Researcher: A loop cysteine in this Actinomycetes ferredoxin offers its backbone to a binder arginine. What are we starting from?

The target sequence: MNTKIIVDRDKCLGAGLCTLAPSYFELGDDGKVELPHGGDVADGDMREVNDAVTMCPAEAISLQRDA

The starting minibinder: SRARRYRHPLSRRDFDEIDREMRRLAALDDGFDEMLEILEVVAENLPPAMRRRILKIARRLRRMRSRLSPRERNVIALRLFQAIRRMWLRANQ

Backbone model:
Amino acid sequence: MNTKIIVDRDKCLGAGLCTLAPSYFELGDDGKVELPHGGDVADGDMREVNDAVTMCPAEAISLQRDA
Amino acid sequence: SRARRYRHPLSRRDFDEIDREMRRLAALDDGFDEMLEILEVVAENLPPAMRRRILKIARRLRRMRSRLSPRERNVIALRLFQAIRRMWLRANQ
């Protein structure tokens, strides 16, 4: 079971609420969301990552679950 | 003097009171600045790493203020508080 974070940097407003999950999200030099560790989500971290998806005011963050 | 309001670890009652105040301010066109002040007070009562993250976000939101409508910035501030509240409830259950 693999969950990957997908970011749409064009939608990102740069508010940075997602950085409350700092293992998964940072703001880059252009002030937009980046995935410092590639976006793979550990099963134990799904709640934290789902919070970041929900918090994003621009809907710039989503999850892809593949088998 | 702002720090005097919440000198000890925040209680659930404190979060409920703050939630009511944040919601009242979110309905006002000029509520954003006070919402951020409350968030900064909340942050001073949280662990250092979380405090730093919240204060950094608050600083960014102040810089963005003029690029957002009153409603948009109030919604963002309220979302930040609700996220903090959820994280706190998980850690203190």

Modeller: The binder's fourth and fifth helices face the target. Binder R79 hydrogen-bonds to that cysteine, target C56, while binder I57 lies across target G16, L17 and L20. All structures and binding outcomes here are computed by a model, and none is measured.

Researcher: The first round pairs D29P in a binder loop with A49G in helix 4. Neither original residue has a steady target contact. Would they strengthen the grip?

Modeller: No, predicted binding stays roughly where it was. Proline restricts a backbone and glycine frees it, but neither engages the target. The starting design remains the current lead.

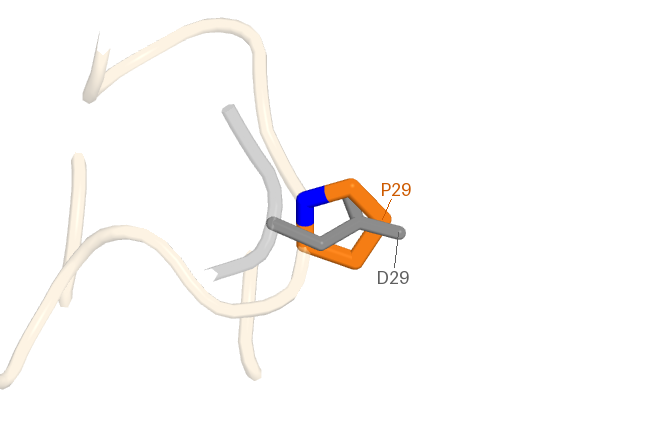
D29P has no target residue near enough to draw; close-ups show old side chains in gray, new ones in orange and target residues in blue. In every panel, a dashed line is a polar contact in that particular model; the text follows the consensus of the predictions, so the two can differ.

Researcher: In helix 5, R79 bonds to the target's C56 backbone and R86 forms a salt bridge with target D51. Say what R79Q with R86H does to the interaction.

Modeller: It is predicted to loosen. Q79 only grazes target L17 and M55, and H86 hardly reaches D51. Both are shorter than arginine and lack its dependable positive charge, which probably costs those polar links.

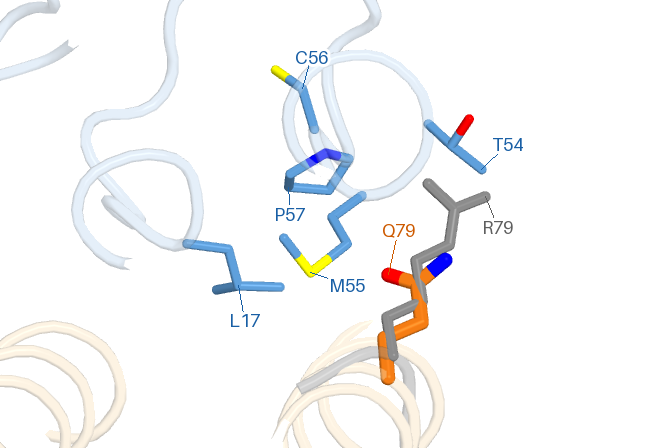
R79Q with target L17, T54, M55, C56 and P57.

Researcher: L28 is a binder loop residue with no steady contact, and I76 in helix 5 rests on target L17 and P57. What's the effect of L28E with I76L?

Modeller: Negative, as modelled. E28 stays unengaged. L76 adds target A15 and binder R79 bonds to the target's M55 backbone, but binder L61 loses A15. Leucine's different branching may disturb the fit, though the contacts give no clear explanation.

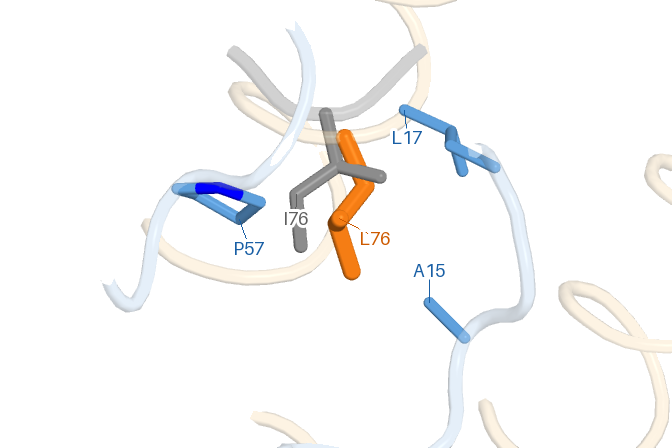
I76L with target A15, L17 and P57.

Researcher: In helix 4, I54 skims target L20, and R60 lies against target A15 and L27. Is binding impaired by I54V with R60Y?

Modeller: Yes, severely, by prediction. The binder has no reliable placement, so there are no contacts to interpret. A rigid ring may fit poorly where flexible arginine lay, but the smaller valine could also matter.

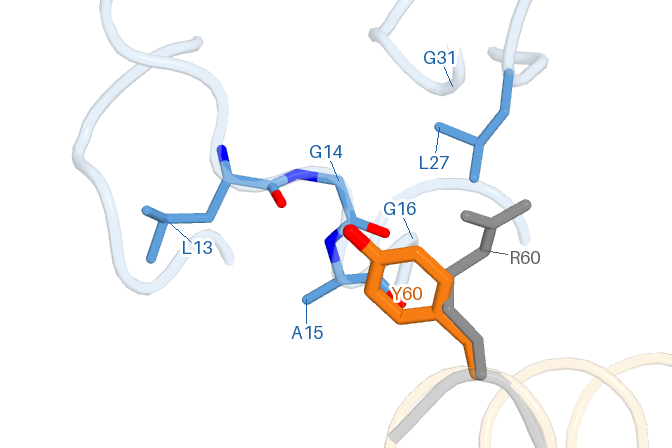
R60Y, laid onto the earlier design's pose, with target L13, G14, A15, G16, L27 and G31.

Researcher: I'm thinking about R53E with L61M, both in helix 4. R53 touches target L20 and P22, and L61 touches target A15. Worth it?

Modeller: Probably not; predicted binding falls steeply, and the model cannot settle on a pose. Reversing a charge near a target rich in acidic residues is a plausible cause, though methionine's share is unknown.

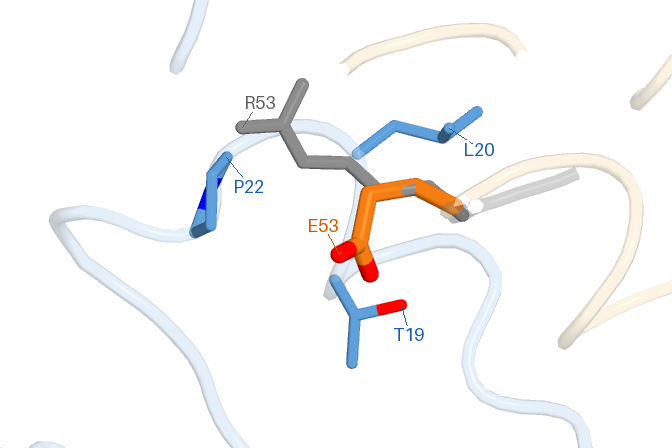
R53E with target T19, L20 and P22.

Researcher: Would I57M with R86I strengthen the grip? I57 covers target G16, L17 and L20, and R86 pairs with target D51.

Modeller: No, the modelled grip is far weaker, with no trustworthy arrangement of the complex. Methionine may fill that nonpolar patch less snugly, and isoleucine cannot form a salt bridge.

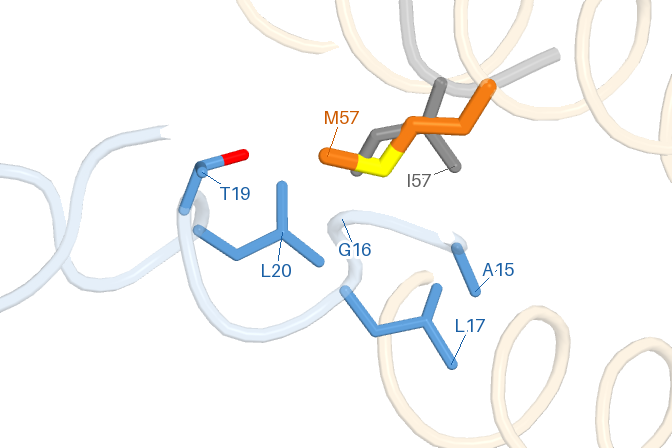
I57M with target A15, G16, L17, T19 and L20.

Researcher: M64 in helix 4 lies along target loop residues L13, G14 and A15, and R79 holds the target's C56 backbone. Say what M64F with R79W does.

Modeller: It greatly loosens the predicted interaction. F64 keeps the same partners, while W79 trades the hydrogen bond for packing against target T54 and M55. Binder I54 gains target L20, but binder L61, A83 and R90 lose packing contacts. The bulky rings may shift both helices.

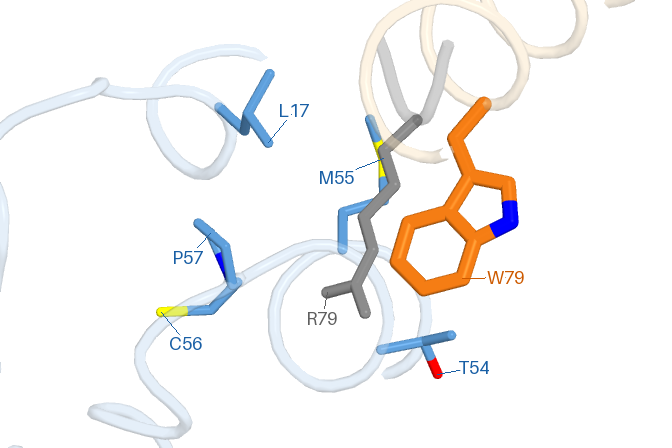
R79W with target L17, T54, M55, C56 and P57.

Researcher: P9 in a binder loop and V41 in helix 3 have no lasting target contacts. What's the effect of P9R with V41A?

Modeller: Positive, the prediction says, and this becomes the current lead. Neither new residue engages the target, so contacts don't explain the gain. Added positive charge or altered packing within the binder might contribute.

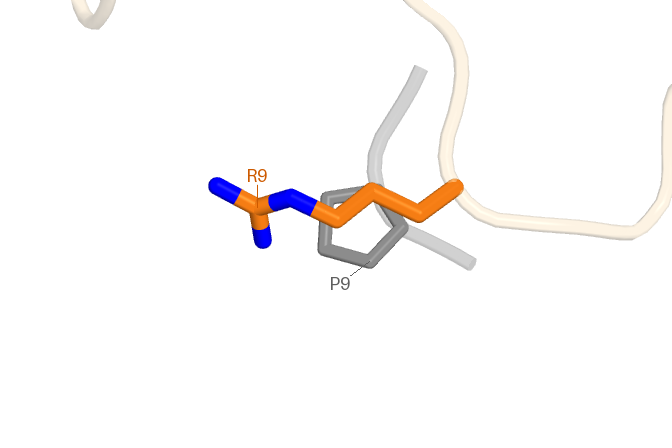
P9R, with the old binder laid onto the new pose and no target residue close enough to draw.

Researcher: In this lead, R60 touches target A15 and L27, and M64 touches target G14 and A15. Is binding impaired by R60M with M64L?

Modeller: Yes, it is predicted to be. M60 keeps only A15, and L64 meets target L13 and A15. Binder L61 and L80 lose their packing, and R79 its bond to target C56. Changes on one helix seem to unsettle the other.

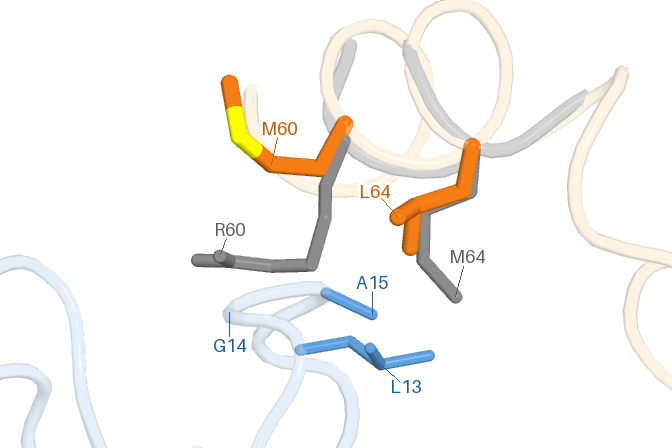
M64L and R60M, with the old binder laid onto the new pose, beside target L13, G14 and A15.

Researcher: Are R53I and R86H worth making together? R53 now rests on target P22, and R86 bridges to target D51.

Modeller: Not for binding; little change is expected, so the lead stays. I53 meets target L20 and P22, H86 loses steady contact, and binder R60 bonds to the target's A15 backbone. Nonpolar packing may be enough at position 53. Tolerance of histidine here also casts suspicion on R79Q in the second round.

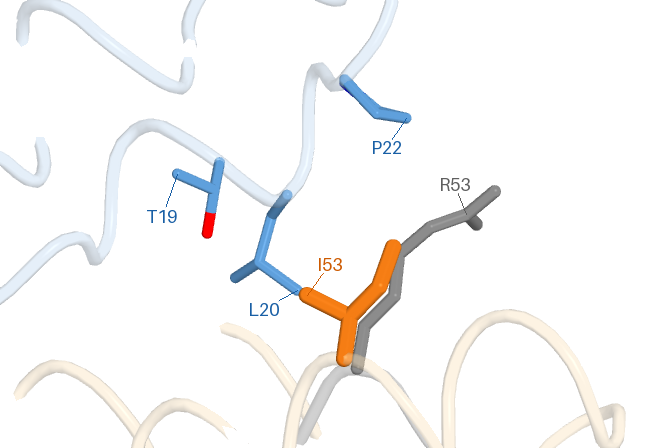
R53I with target T19, L20 and P22.

Researcher: A83 in helix 5 sits against target M55, a turn from R86 and its bridge to target D51. Would A83E with R86V strengthen the grip?

Modeller: No, the computed grip weakens sharply. E83 touches target L20 and M55 but brings negative charge close to D51. V86 makes no steady contact, and binder L80 leaves target L17. Repulsion, with no arginine at 86 to offset it, is a likely reason.

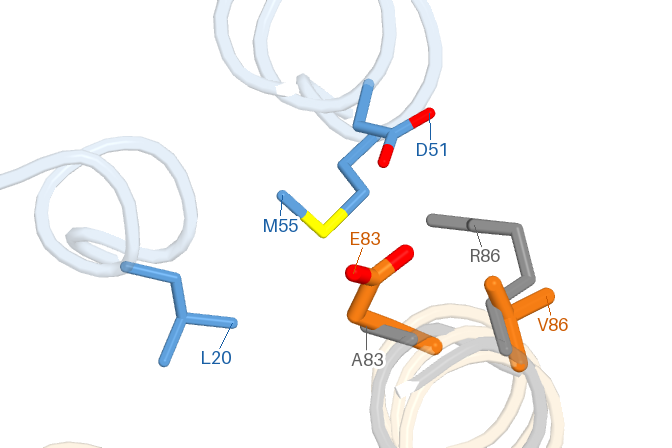
A83E and R86V with target L20, D51 and M55.

Researcher: R90 in helix 5 bridges to target D51 and leans on target R47 despite their like charges. R53 touches target P22. Say what R53E with R90E does.

Modeller: The predicted interaction becomes much looser. E90 bridges to R47 instead of D51, binder R86 comes near R47's positive charge, and E53 only brushes target T19 and L20. Both R53E pairings fare very badly, suggesting that acid is unwelcome there, though neither isolates it.

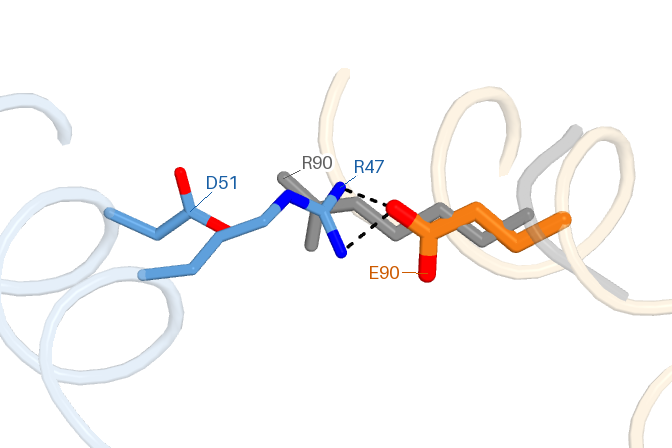
R90E with target R47 and D51.

Researcher: D19 in binder helix 2 and A58 in helix 4 have no steady target partners. What's the effect of D19E with A58V?

Modeller: Neutral, as computed, so neither is carried forward. Both positions stay unengaged. Binder R53 loses target P22 and binder I57 loses target G16, apparently at little cost.

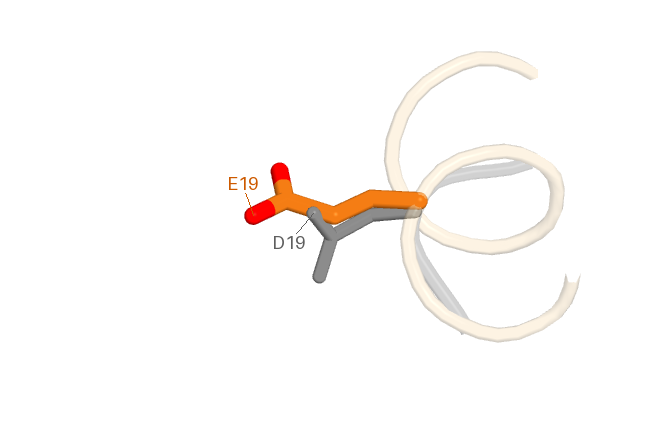
D19E, with no target residue close enough to draw.

Researcher: V42 in helix 3 and V75 in helix 5 also lack steady contacts. Is binding impaired by V42A with V75R?

Modeller: Not at all; predicted binding is enhanced, and this becomes the current lead. R75 hydrogen-bonds to the target's P57 backbone, although binder L80 loses target L17. Arginine's reach probably extends the interface where valine falls short, but A42, still without contact, may help indirectly.

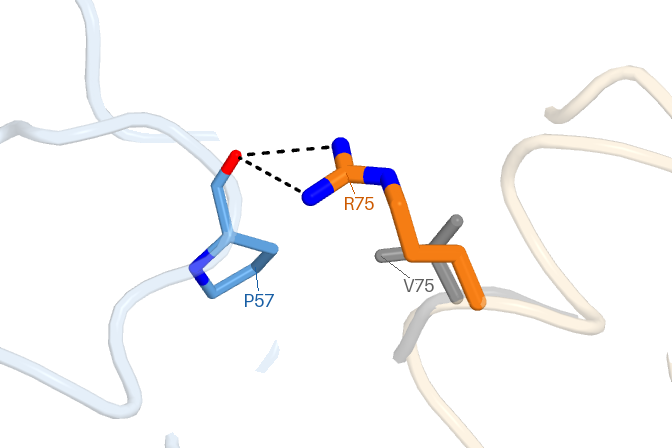
V75R with target P57.

Researcher: I'm considering A49G with R86M. A49 has no target partner, and in this lead R86 only skirts target D51 and M55. Worth it?

Modeller: Probably not; binding is predicted to fall. Neither new residue holds a contact, so the interface explains little. Glycine can destabilize a helix, though it was tolerated in the first round, and losing a positive charge may matter.

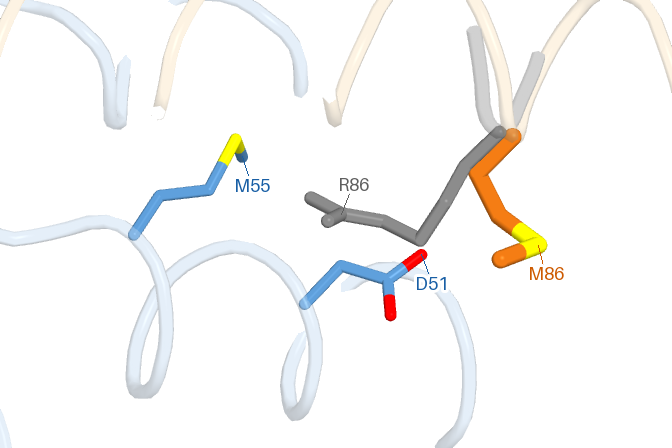
R86M with target D51 and M55.

Researcher: Would D19E with L61N strengthen the grip? D19 has no steady contact, and L61 sits against target A15.

Modeller: Yes, the modelled grip strengthens, making this the current lead. E19 stays unengaged, while N61 both touches A15 and hydrogen-bonds to its backbone. Binder R60 and M64 lose packing on A15, but R60 bonds to the backbones of target G14 and G31, and binder E72 meets target L13.

Small residues leave this loop's backbone accessible, which should suit asparagine's amide. Since the earlier D19E pairing changed little, L61N is the likelier contributor.

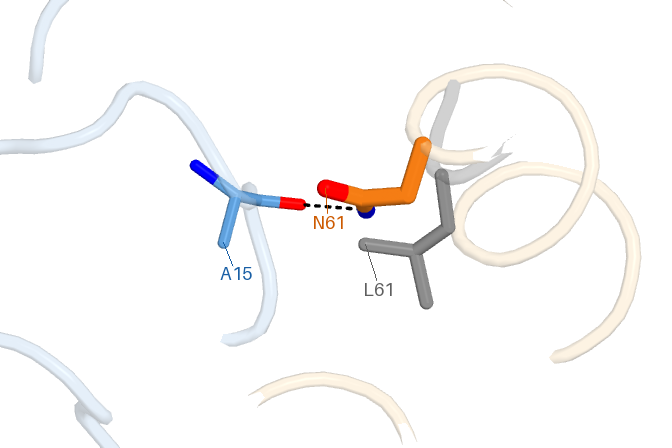
L61N with target A15.

Researcher: Say what M50L with R86M does. M50 in helix 4 has no steady contact, while R86 now lies against target D51 and forms a salt bridge with it.

Modeller: Nothing notable; the predicted interaction holds and the lead stays. L50 is unengaged, and M86 keeps the packing without the bridge. The added hydrogen bonds elsewhere may make that bridge dispensable.

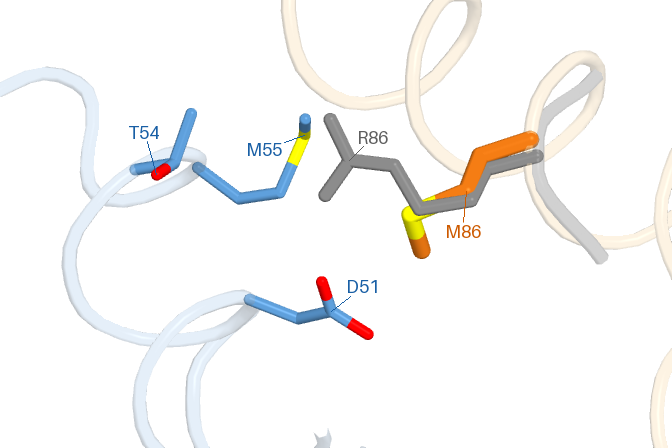
R86M with target D51, T54 and M55.

Researcher: What's the effect of pairing R86M, again replacing that D51 partner, with L28R at the unengaged loop position?

Modeller: Neutral in the model, so neither is kept. R28 finds no partner, and M86 again rests on target D51. This supports the idea that this lead can spare the charge at 86.

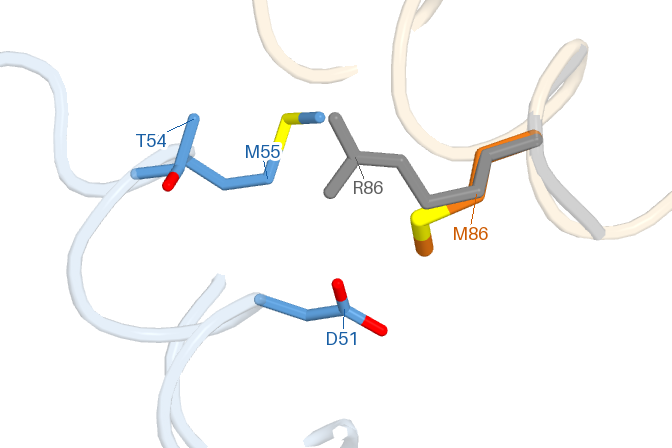
R86M with target D51, T54 and M55.

Researcher: M64 now touches only target G14, and R90 still leans on target R47 and bridges to D51. Is binding impaired by M64F with R90L?

Modeller: No, predicted binding is preserved, and the lead is unchanged. F64 has no steady contact, and L90 keeps the packing on R47. Binder R60 loses its bond to target G31, and binder R86 nears R47. Losing both an attraction and a repulsion at 90 may balance out. Tolerance of F64 also points toward R79W in the earlier large drop, though the lead differs.

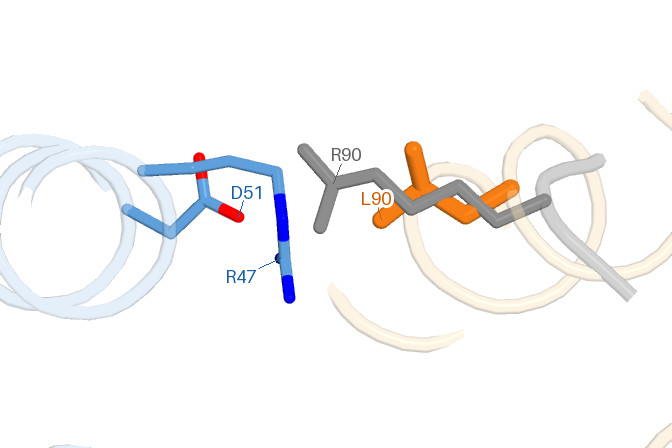
R90L with target R47 and D51.

Researcher: Which design is best overall?

Modeller: The one carrying P9R, D19E, V41A, V42A, L61N and V75R. Its predicted binding is far better than the start's, and its interface is modelled with confidence.

Its sequence: SRARRYRHRLSRRDFDEIEREMRRLAALDDGFDEMLEILEAAAENLPPAMRRRILKIARRNRRMRSRLSPRERNRIALRLFQAIRRMWLRANQ

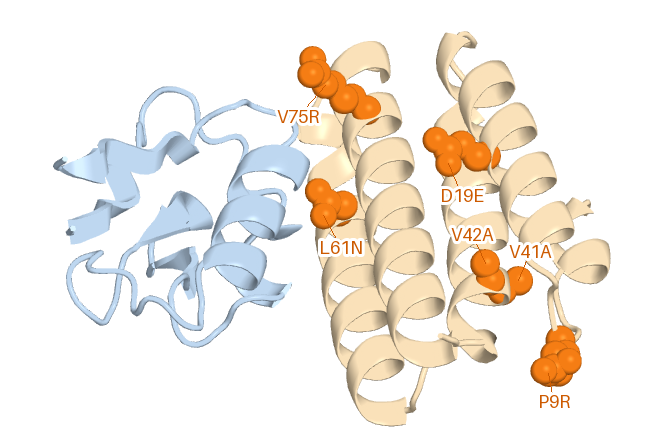
The whole final complex, with the target pale blue, the binder pale orange and side chains that differ from the start as orange spheres.

Researcher: So what does this target want from a binder?

Modeller: The predictions favor a nonpolar centre bordered by hydrogen bonds to the target's backbone. Binder I54, I57, L80 and M87 cover target L17 and L20, and binder I76 fits against target A15 and P57.

On one side, binder R60 and N61 bond to target G14, G31 and A15. On the other, long, positive side chains appear to suit: binder R75 bonds to target P57 and bridges to E59, while binder R79 bonds to target T54, M55 and C56. Binder R86 and R90 pair with target D51, but each can give way to a nonpolar residue in the best design.

The predictions argue against acids at binder positions 53, 83 and 90, replacing R60 or R79, and reshaping I57 or I76. Those cautions remain inferences, because every substitution came with a partner.